Engineer: A valine on one helix juts into the site we are looking at on a VapC toxin family PIN domain ribonuclease from Pseudomonadota. The target sequence is: MAFVVDNSVVVGWHLSSQTTAYSDSVLKAMVTNTAHVPGLWVLEFSNVMRKALLAKKITQSRCQEIFLMQKSLALSVHPDVSDPAENLALAMRYQLSSYDAAYLELAMRLHLPVATSDGALRDASVAAGVGVFTPK

The starting binder is this nanobody: QVQLQESGGGLVQAGGSLRLSCAASGSISSINFVGWYRQAPGKQRELVAHSNIGGATVYADSVKGRFTISRDNAKNTVYLQMNSLKPEDTAVYYCNAILLTSRGGPSAYWGQGTQVTVSS

Predicted complex (target, then binder):
Amino acid sequence: MAFVVDNSVVVGWHLSSQTTAYSDSVLKAMVTNTAHVPGLWVLEFSNVMRKALLAKKITQSRCQEIFLMQKSLALSVHPDVSDPAENLALAMRYQLSSYDAAYLELAMRLHLPVATSDGALRDASVAAGVGVFTPK
Amino acid sequence: QVQLQESGGGLVQAGGSLRLSCAASGSISSINFVGWYRQAPGKQRELVAHSNIGGATVYADSVKGRFTISRDNAKNTVYLQMNSLKPEDTAVYYCNAILLTSRGGPSAYWGQGTQVTVSS
Repeated sequence: MAFVVDNSVVVGWHLSSQTTAYSDSVLKAMVTNTAHVPGLWVLEFSNVMRKALLAKKITQSRCQEIFLMQKSLALSVHPDVSDPAENLALAMRYQLSSYDAAYLELAMRLHLPVATSDGALRDASVAAGVGVFTPK
Repeated sequence: QVQLQESGGGLVQAGGSLRLSCAASGSISSINFVGWYRQAPGKQRELVAHSNIGGATVYADSVKGRFTISRDNAKNTVYLQMNSLKPEDTAVYYCNAILLTSRGGPSAYWGQGTQVTVSS
């Protein structure tokens, strides 16, 4: 099965201070599922790792291991919408940041639910008809 | 603890084929992700192919259509069939397993590597 995954959920897999019961349950679902992210996820995840390195919460060698493991988890990166007006229209319609709208747009394009614990993105996913991914 | 042992490397002419094997032993009841990485001299270790238990696969673009990952769960062995080999495929190939822990996130395990050399 498949879903679109929010960056904060992916971060919760690798940084223990960000781990929740929900992020763990989504990680376990990766054993038999594939996950999808918009192109901007690359920048978001890289920036979280940069902050964690600067704060000395992870070592460089741990960061390299995280990036290698991340490539193995069947996380598919998709091109973002190239038109900023289209992104803005979606963000305004569903009361999202432009970043969250990129996740919602991908979920709508792929007809997949969203794995998120963020309230705004959860509500938007329900309203847009793609739904929220509920791990077993 | 998981131990991984690669085999099947060697010297081969360009255009040839090799099959790599990775046997897993130890506490192997829950290997969740398994696959292959490679490292050429002077380069960083890079993904070649990986799969989860559900059969989803990830391939590096440079090997798509030429390499195939497969798994024999009864033998706890993963294979990499490498066809149409090129000199650029010359590297040490590492078996990799990722296990999910109850806390602390995923853990990676590595074999010692097997050399593949493709002559022109």

How do they meet?

Analyst: Every structure and binding verdict here comes from prediction, and none from measurement. Numbering runs sequentially along each chain, with no antibody scheme. Your valine, target Val31, is surrounded by the binder's CDR1 and CDR2 loops. Binder Tyr37 and His50 hydrogen-bond to target Ser72, while CDR3 covers target Leu27, Lys28 and Met69. All mutations are in the binder, and each mutant is compared with the baseline, the best design so far.

Engineer: Is the mutant with histidine 50 to tyrosine, glycine 54 to methionine and isoleucine 98 to leucine predicted to bind more strongly?

Analyst: No, it is predicted to bind far more weakly. In the baseline, His50 bonds to target Ser72, Gly54 to the target's Val31 backbone, and Ile98 rests against target Met69 and Ser72. The mutant cannot be placed reliably, and no single mutation can be blamed.

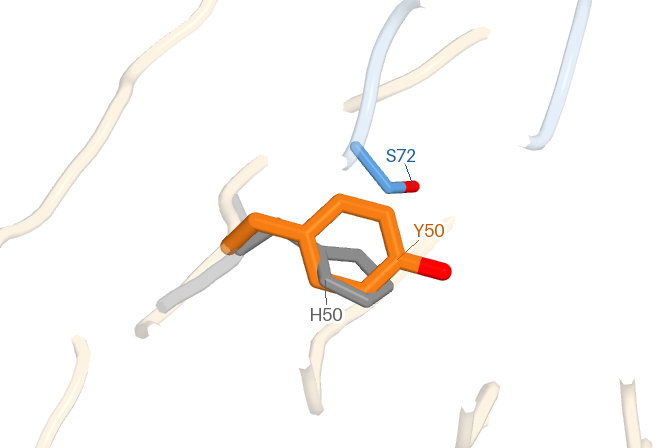
Histidine 50 to tyrosine on the baseline pose beside target Ser72, with the old side chain gray, the new one orange and the target blue. These views use one predicted model apiece and draw its polar contacts as dashes; some don't hold up in repeat predictions, and the text doesn't count them.

Engineer: What verdict would you give isoleucine 98 to threonine, leucine 100 to methionine and glycine 105 to aspartate?

Analyst: Unfavourable; predicted binding drops sharply, leaving the pose uncertain. Ile98 and Leu100 cover target Met69 and Leu27 respectively, and Gly105 grazes target Trp13 and Leu27. Added polarity and charge may suit that greasy surface poorly.

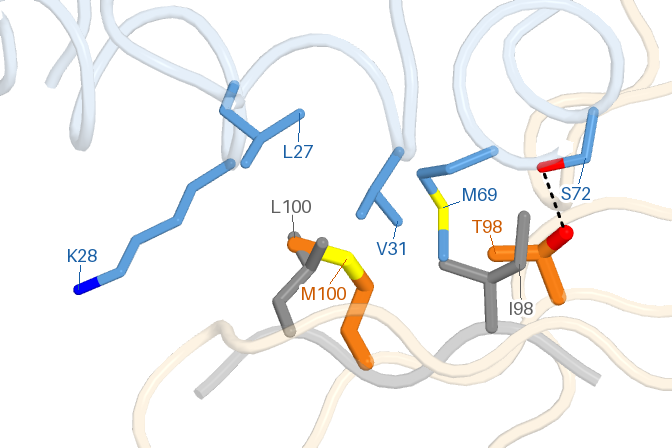
Leucine 100 to methionine and isoleucine 98 to threonine, with target Leu27, Lys28, Met69 and Ser72.

Engineer: If histidine 50, asparagine 52 and valine 58 all change to tyrosine, is that worth keeping?

Analyst: No, computed binding declines steeply, with no dependable pose. The original residues sit close against the target, at Ser72, the backbone around Val31, and Ala74. Three large rings may simply not fit.

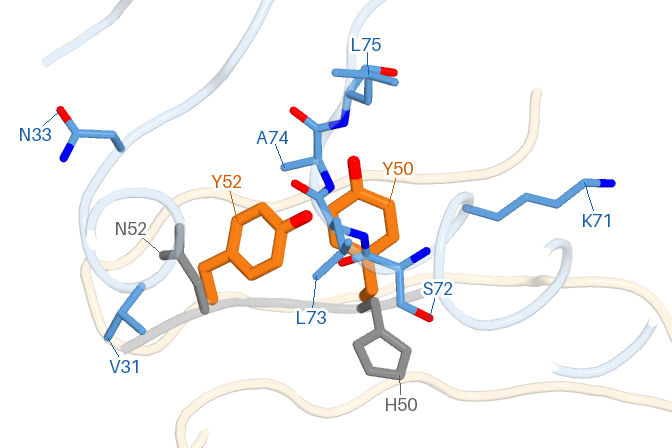
Asparagine 52 and histidine 50 to tyrosine on the baseline pose, near target Val31, Asn33 and Ser72.

Engineer: Do histidine 50 to leucine, proline 106 to leucine and alanine 108 to arginine give stronger predicted binding?

Analyst: No, the prediction is far weaker, and the new contacts are unclear. Leucine cannot reproduce the His50 hydrogen bond to target Ser72, and Pro106 and Ala108 both lie against target Met69, where arginine adds bulk and charge. Their effects cannot be separated here.

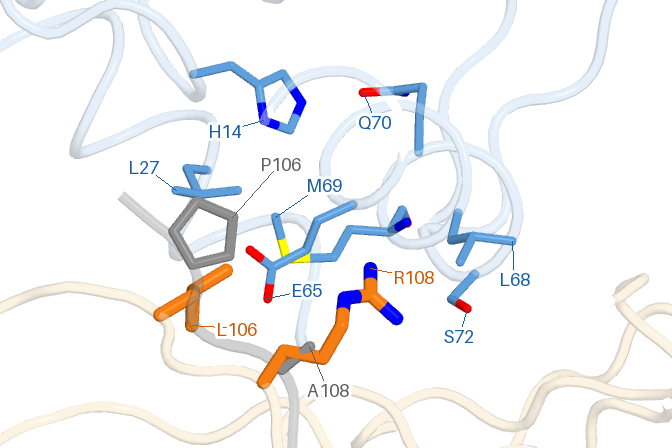
Proline 106 to leucine and alanine 108 to arginine on the baseline pose, near target Leu27, Glu65 and Met69.

Engineer: What is your verdict on alanine 56 to isoleucine?

Analyst: Favourable; predicted binding goes up, and this becomes the baseline. In CDR2, alanine only brushes target Thr34, whereas isoleucine lies across Thr32, Asn33 and Thr34. The extra buried surface seems to outweigh the lost hydrogen bonds from binder Asn52 to target Asn33 and binder Ile53 to target Val31.

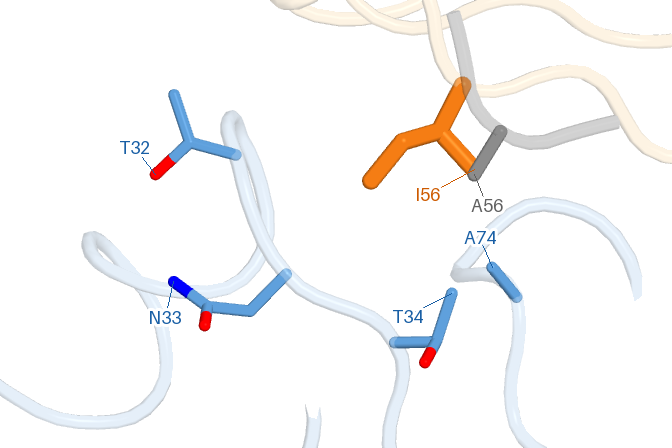
Alanine 56 to isoleucine, with target Thr32, Asn33, Thr34 and Ala74.

Engineer: Would phenylalanine 33 to tyrosine, isoleucine 98 to proline and serine 107 to asparagine be worth keeping?

Analyst: No, modelled binding falls a long way, without a trustworthy pose. Phe33 nestles among target Met30, Val31 and Leu73, while Ile98 and, faintly, Ser107 meet target Met69. A buried hydroxyl or a proline-distorted backbone could be responsible.

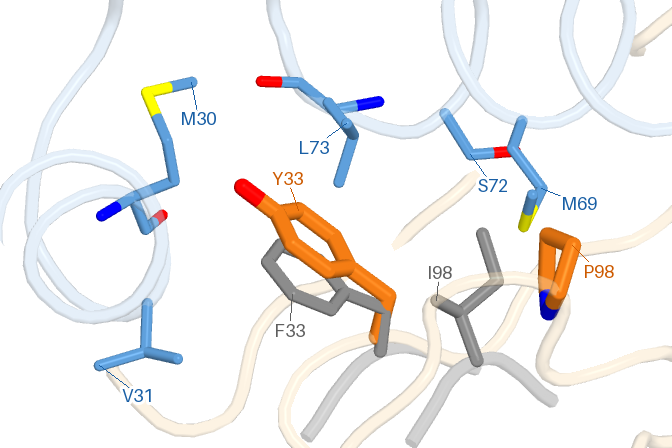
Phenylalanine 33 to tyrosine and isoleucine 98 to proline on the baseline pose, near target Met30, Val31, Met69 and Leu73.

Engineer: Is isoleucine 98 to asparagine alone predicted to strengthen binding?

Analyst: No, it is expected to weaken it greatly. The mutant's placement is uncertain, but a polar amide replaces a hydrocarbon against target Met69, which suggests that this nonpolar contact matters.

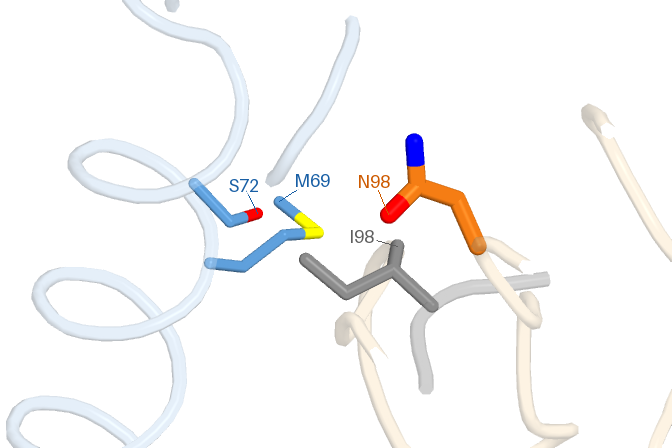
Isoleucine 98 to asparagine, with target Met69 and Ser72.

Engineer: How would you judge glycine 104 to glutamine?

Analyst: Neutral; predicted binding is about flat, so glycine stays. Gly104 has no consistent partner, while the glutamine's backbone bonds to target Arg62. Binder Pro106 also gains contact with target Leu27, and the binder's Ala108 backbone bonds to target Glu65. These gains do not explain the flat result.

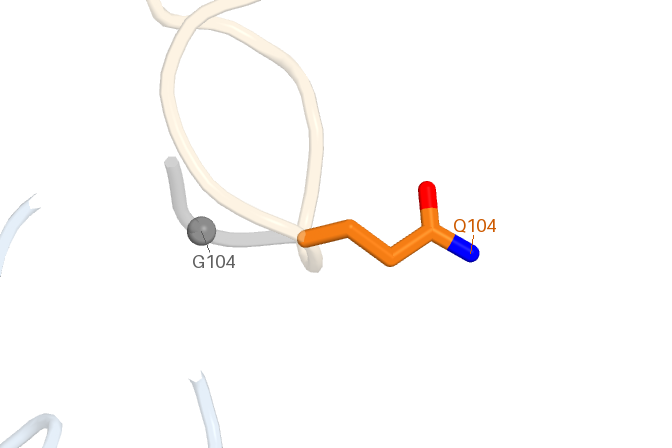
Glycine 104 to glutamine, with the old binder laid onto the new pose and no target residue near enough to draw.

Engineer: If proline 106 to serine is adopted, is it worth keeping?

Analyst: No, computed binding declines heavily, and no clear pose emerges. Pro106 leans on target His14 and Met69, with its backbone bonded to target Arg62. Small, polar serine probably covers that patch poorly.

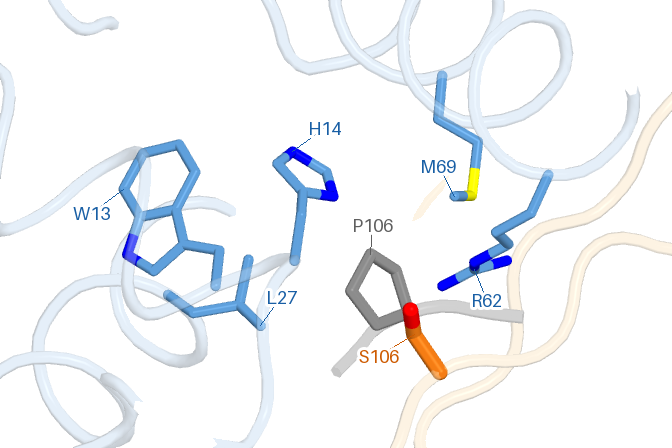
Proline 106 to serine on the baseline pose, near target His14, Arg62 and Met69.

Engineer: Is the asparagine 32 to threonine mutant predicted to bind more strongly?

Analyst: No, it is predicted to bind more weakly. Both side chains touch target Val31 from CDR1, so the contacts leave the decline unexplained.

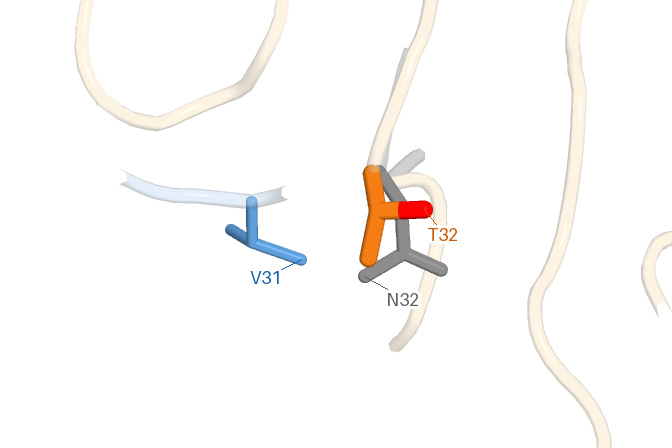
Asparagine 32 to threonine, with target Val31.

Engineer: What verdict goes to glycine 54 to proline, valine 58 to isoleucine and leucine 100 to proline?

Analyst: Unfavourable; expected binding is far lower, and the pose is unresolved. Gly54 shares a backbone hydrogen bond with target Val31, Val58 meets target Ala74, and Leu100 meets target Leu27. Proline lacks a backbone hydrogen to donate and could distort either loop, though the isoleucine may also contribute.

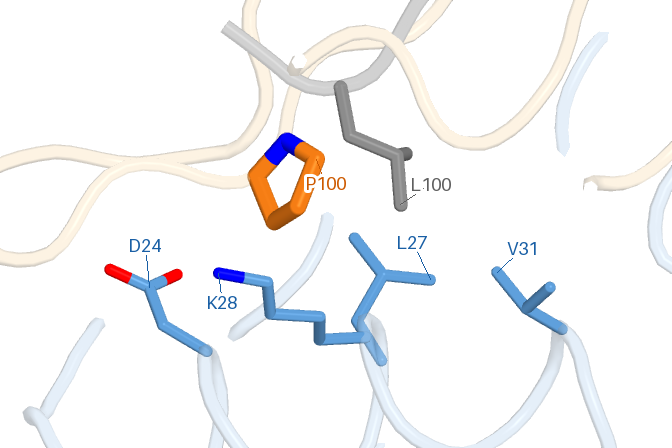
Leucine 100 to proline, with target Asp24, Leu27, Lys28 and Val31.

Engineer: Would you keep leucine 100 to phenylalanine, glycine 105 to glutamate and proline 106 to threonine?

Analyst: No, predicted binding declines severely. The original residues face target Trp13, His14, Leu27 and Met69. Extra bulk and polarity may spoil this CDR3 fit, but there is no reliable mutant structure to show how.

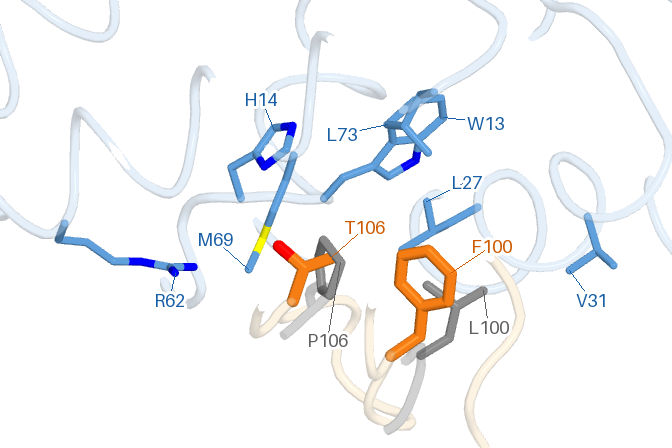
Proline 106 to threonine and leucine 100 to phenylalanine, with target Trp13, His14, Leu27 and Met69.

Engineer: Is proline 106 to leucine by itself predicted to bind more strongly?

Analyst: Yes, predicted binding is stronger, and Leu106 joins Ile56 in the baseline. It keeps target Met69 and reaches Leu27, giving up proline's contacts with His14 and Arg62. Bridging two hydrophobic side chains plausibly suits leucine. Elsewhere, binder Ile53 regains its bond to target Val31, and binder Ile56 leaves target Thr32. The earlier triple mutant containing this leucine probably suffers from its other mutations.

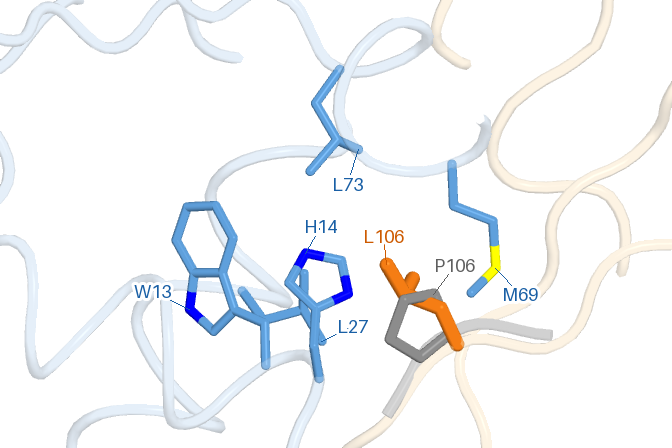
Proline 106 to leucine, with target Trp13, His14, Leu27 and Met69.

Engineer: What is the verdict on phenylalanine 33 to lysine, glycine 104 to isoleucine and serine 107 to asparagine?

Analyst: Unfavourable; modelled binding plunges, with no settled pose. Gly104 and Ser107 only skim the target, whereas Phe33 fills the patch at target Met30, Val31 and Leu73. A charge there is a likely culprit, although it is not isolated.

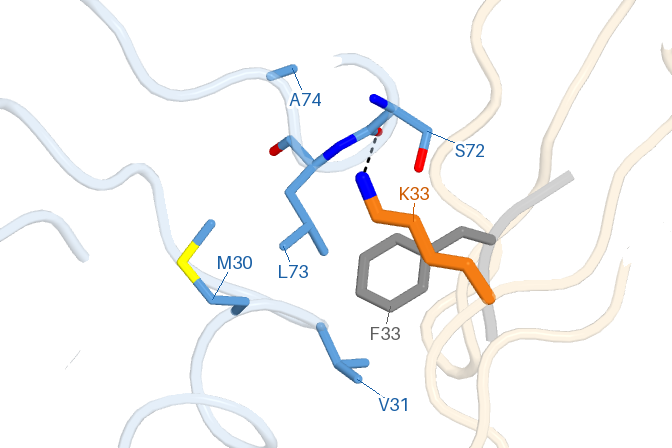
Phenylalanine 33 to lysine, with target Met30, Val31 and Leu73.

Engineer: Would leucine 106 to arginine be worth adopting?

Analyst: No, computed binding is much worse, and the arginine's contacts are uncertain. Leucine spans target Leu27 and Met69, so this result, like the one for serine, points to a preference for a nonpolar side chain.

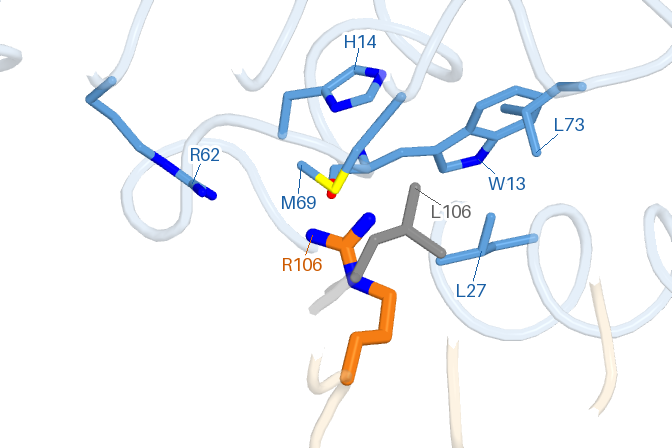
Leucine 106 to arginine on the baseline pose, near target Leu27, Arg62 and Met69.

Engineer: Is the isoleucine 53 to tryptophan mutant predicted to bind more strongly?

Analyst: No, it is predicted to bind far more weakly. Tryptophan retains both the contact and the backbone bond with target Val31, but binder His50 loses its bond to target Ser72. The large ring may shift the binder enough to disturb that distant pairing.

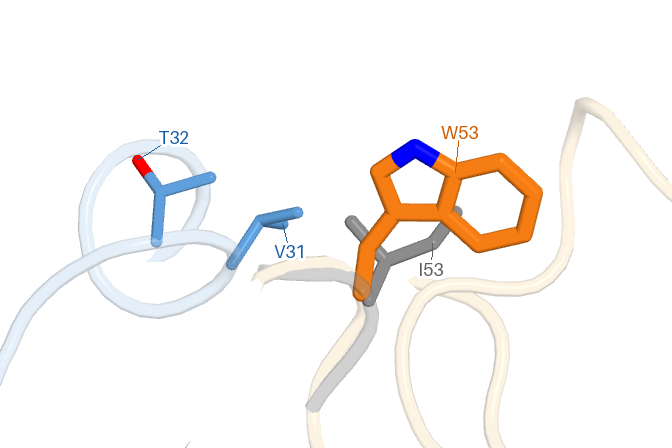
Isoleucine 53 to tryptophan, with target Val31 and Thr32.

Engineer: How would you judge asparagine 52 to serine, isoleucine 53 to valine and alanine 108 to serine?

Analyst: Favourable; predicted binding rises, and all three enter the baseline. Ser52 keeps the bond to the target backbone at Val31 but not Met30. Val53 still touches target Val31, although the backbone bonds from binder positions 53 and 54 disappear, as does binder Asn32's contact. Ser108 adds target Glu65 to its Met69 contact, and binder Ile56 regains target Thr32. Smaller CDR2 side chains may let the binder settle better, but no one mutation earns the credit.

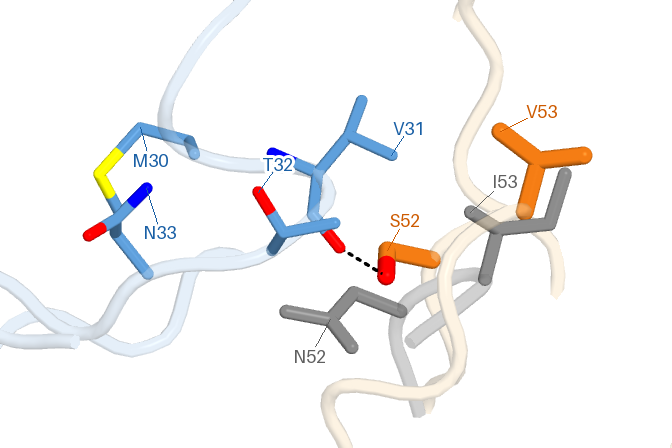
Asparagine 52 to serine and isoleucine 53 to valine, with target Met30, Val31, Thr32 and Asn33.

Engineer: If valine 58 to isoleucine is adopted alone, is it worth keeping?

Analyst: No, expected binding declines sharply. The side chain's contact moves from target Ala74 to Lys71 and Ser72. Binder Tyr37 loses its bond to target Ser72, while binder Ser108 and Trp110 part from target Glu65 and Leu68. One extra carbon seems enough to unseat the interface.

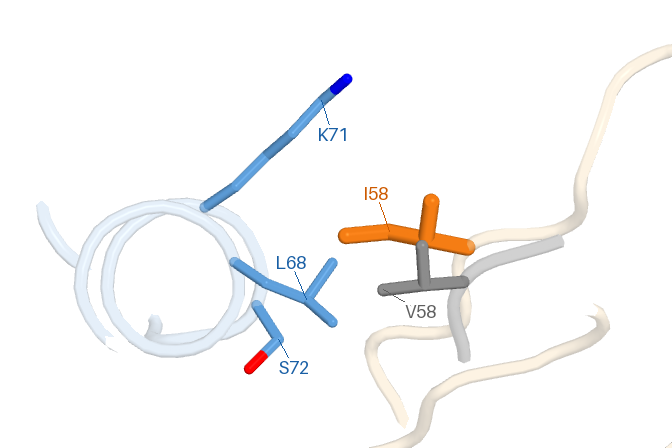
Valine 58 to isoleucine, with the old binder laid onto the new pose, near target Leu68, Lys71 and Ser72.

Engineer: Which design comes out best overall?

Analyst: The one carrying Ser52, Val53, Ile56, Leu106 and Ser108. It is predicted to bind far better than the start, with a confidently modelled interface. Its sequence is: QVQLQESGGGLVQAGGSLRLSCAASGSISSINFVGWYRQAPGKQRELVAHSSVGGITVYADSVKGRFTISRDNAKNTVYLQMNSLKPEDTAVYYCNAILLTSRGGLSSYWGQGTQVTVSS

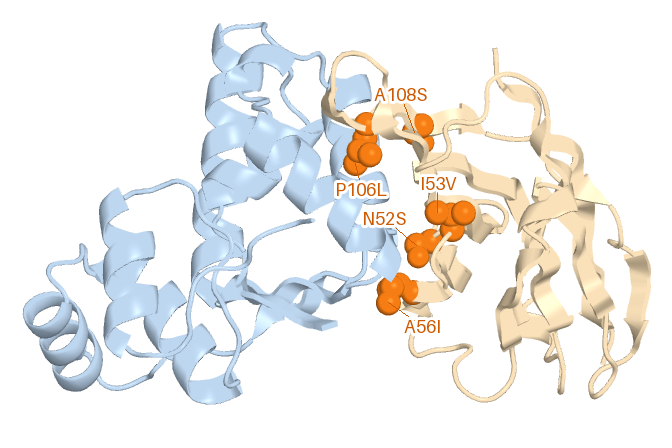
The final complex, with the target pale blue, the binder pale orange and side chains that differ from the start as orange spheres.

Engineer: So what does this target want from a binder?

Analyst: The predictions favour hydrophobic cover for target Leu27, Met30, Val31, Met69 and Leu73, supplied by binder Phe33, Ile98, Leu100 and Leu106, with Ile56 extending onto target Thr32 and Asn33. Binder Tyr37 and His50 provide hydrogen bonds to target Ser72, and the Tyr37 and Trp110 rings cover target Leu68. Compact residues at binder positions 52, 53 and 108 are favoured as a set, and valine suits 58.

The predictions argue against polar side chains at binder positions 98 and 106, extra bulk at 53 and 58, and threonine at 32. Replacing Phe33 or His50, or adding prolines to the loops, also looks risky, though that evidence comes only from combined mutations.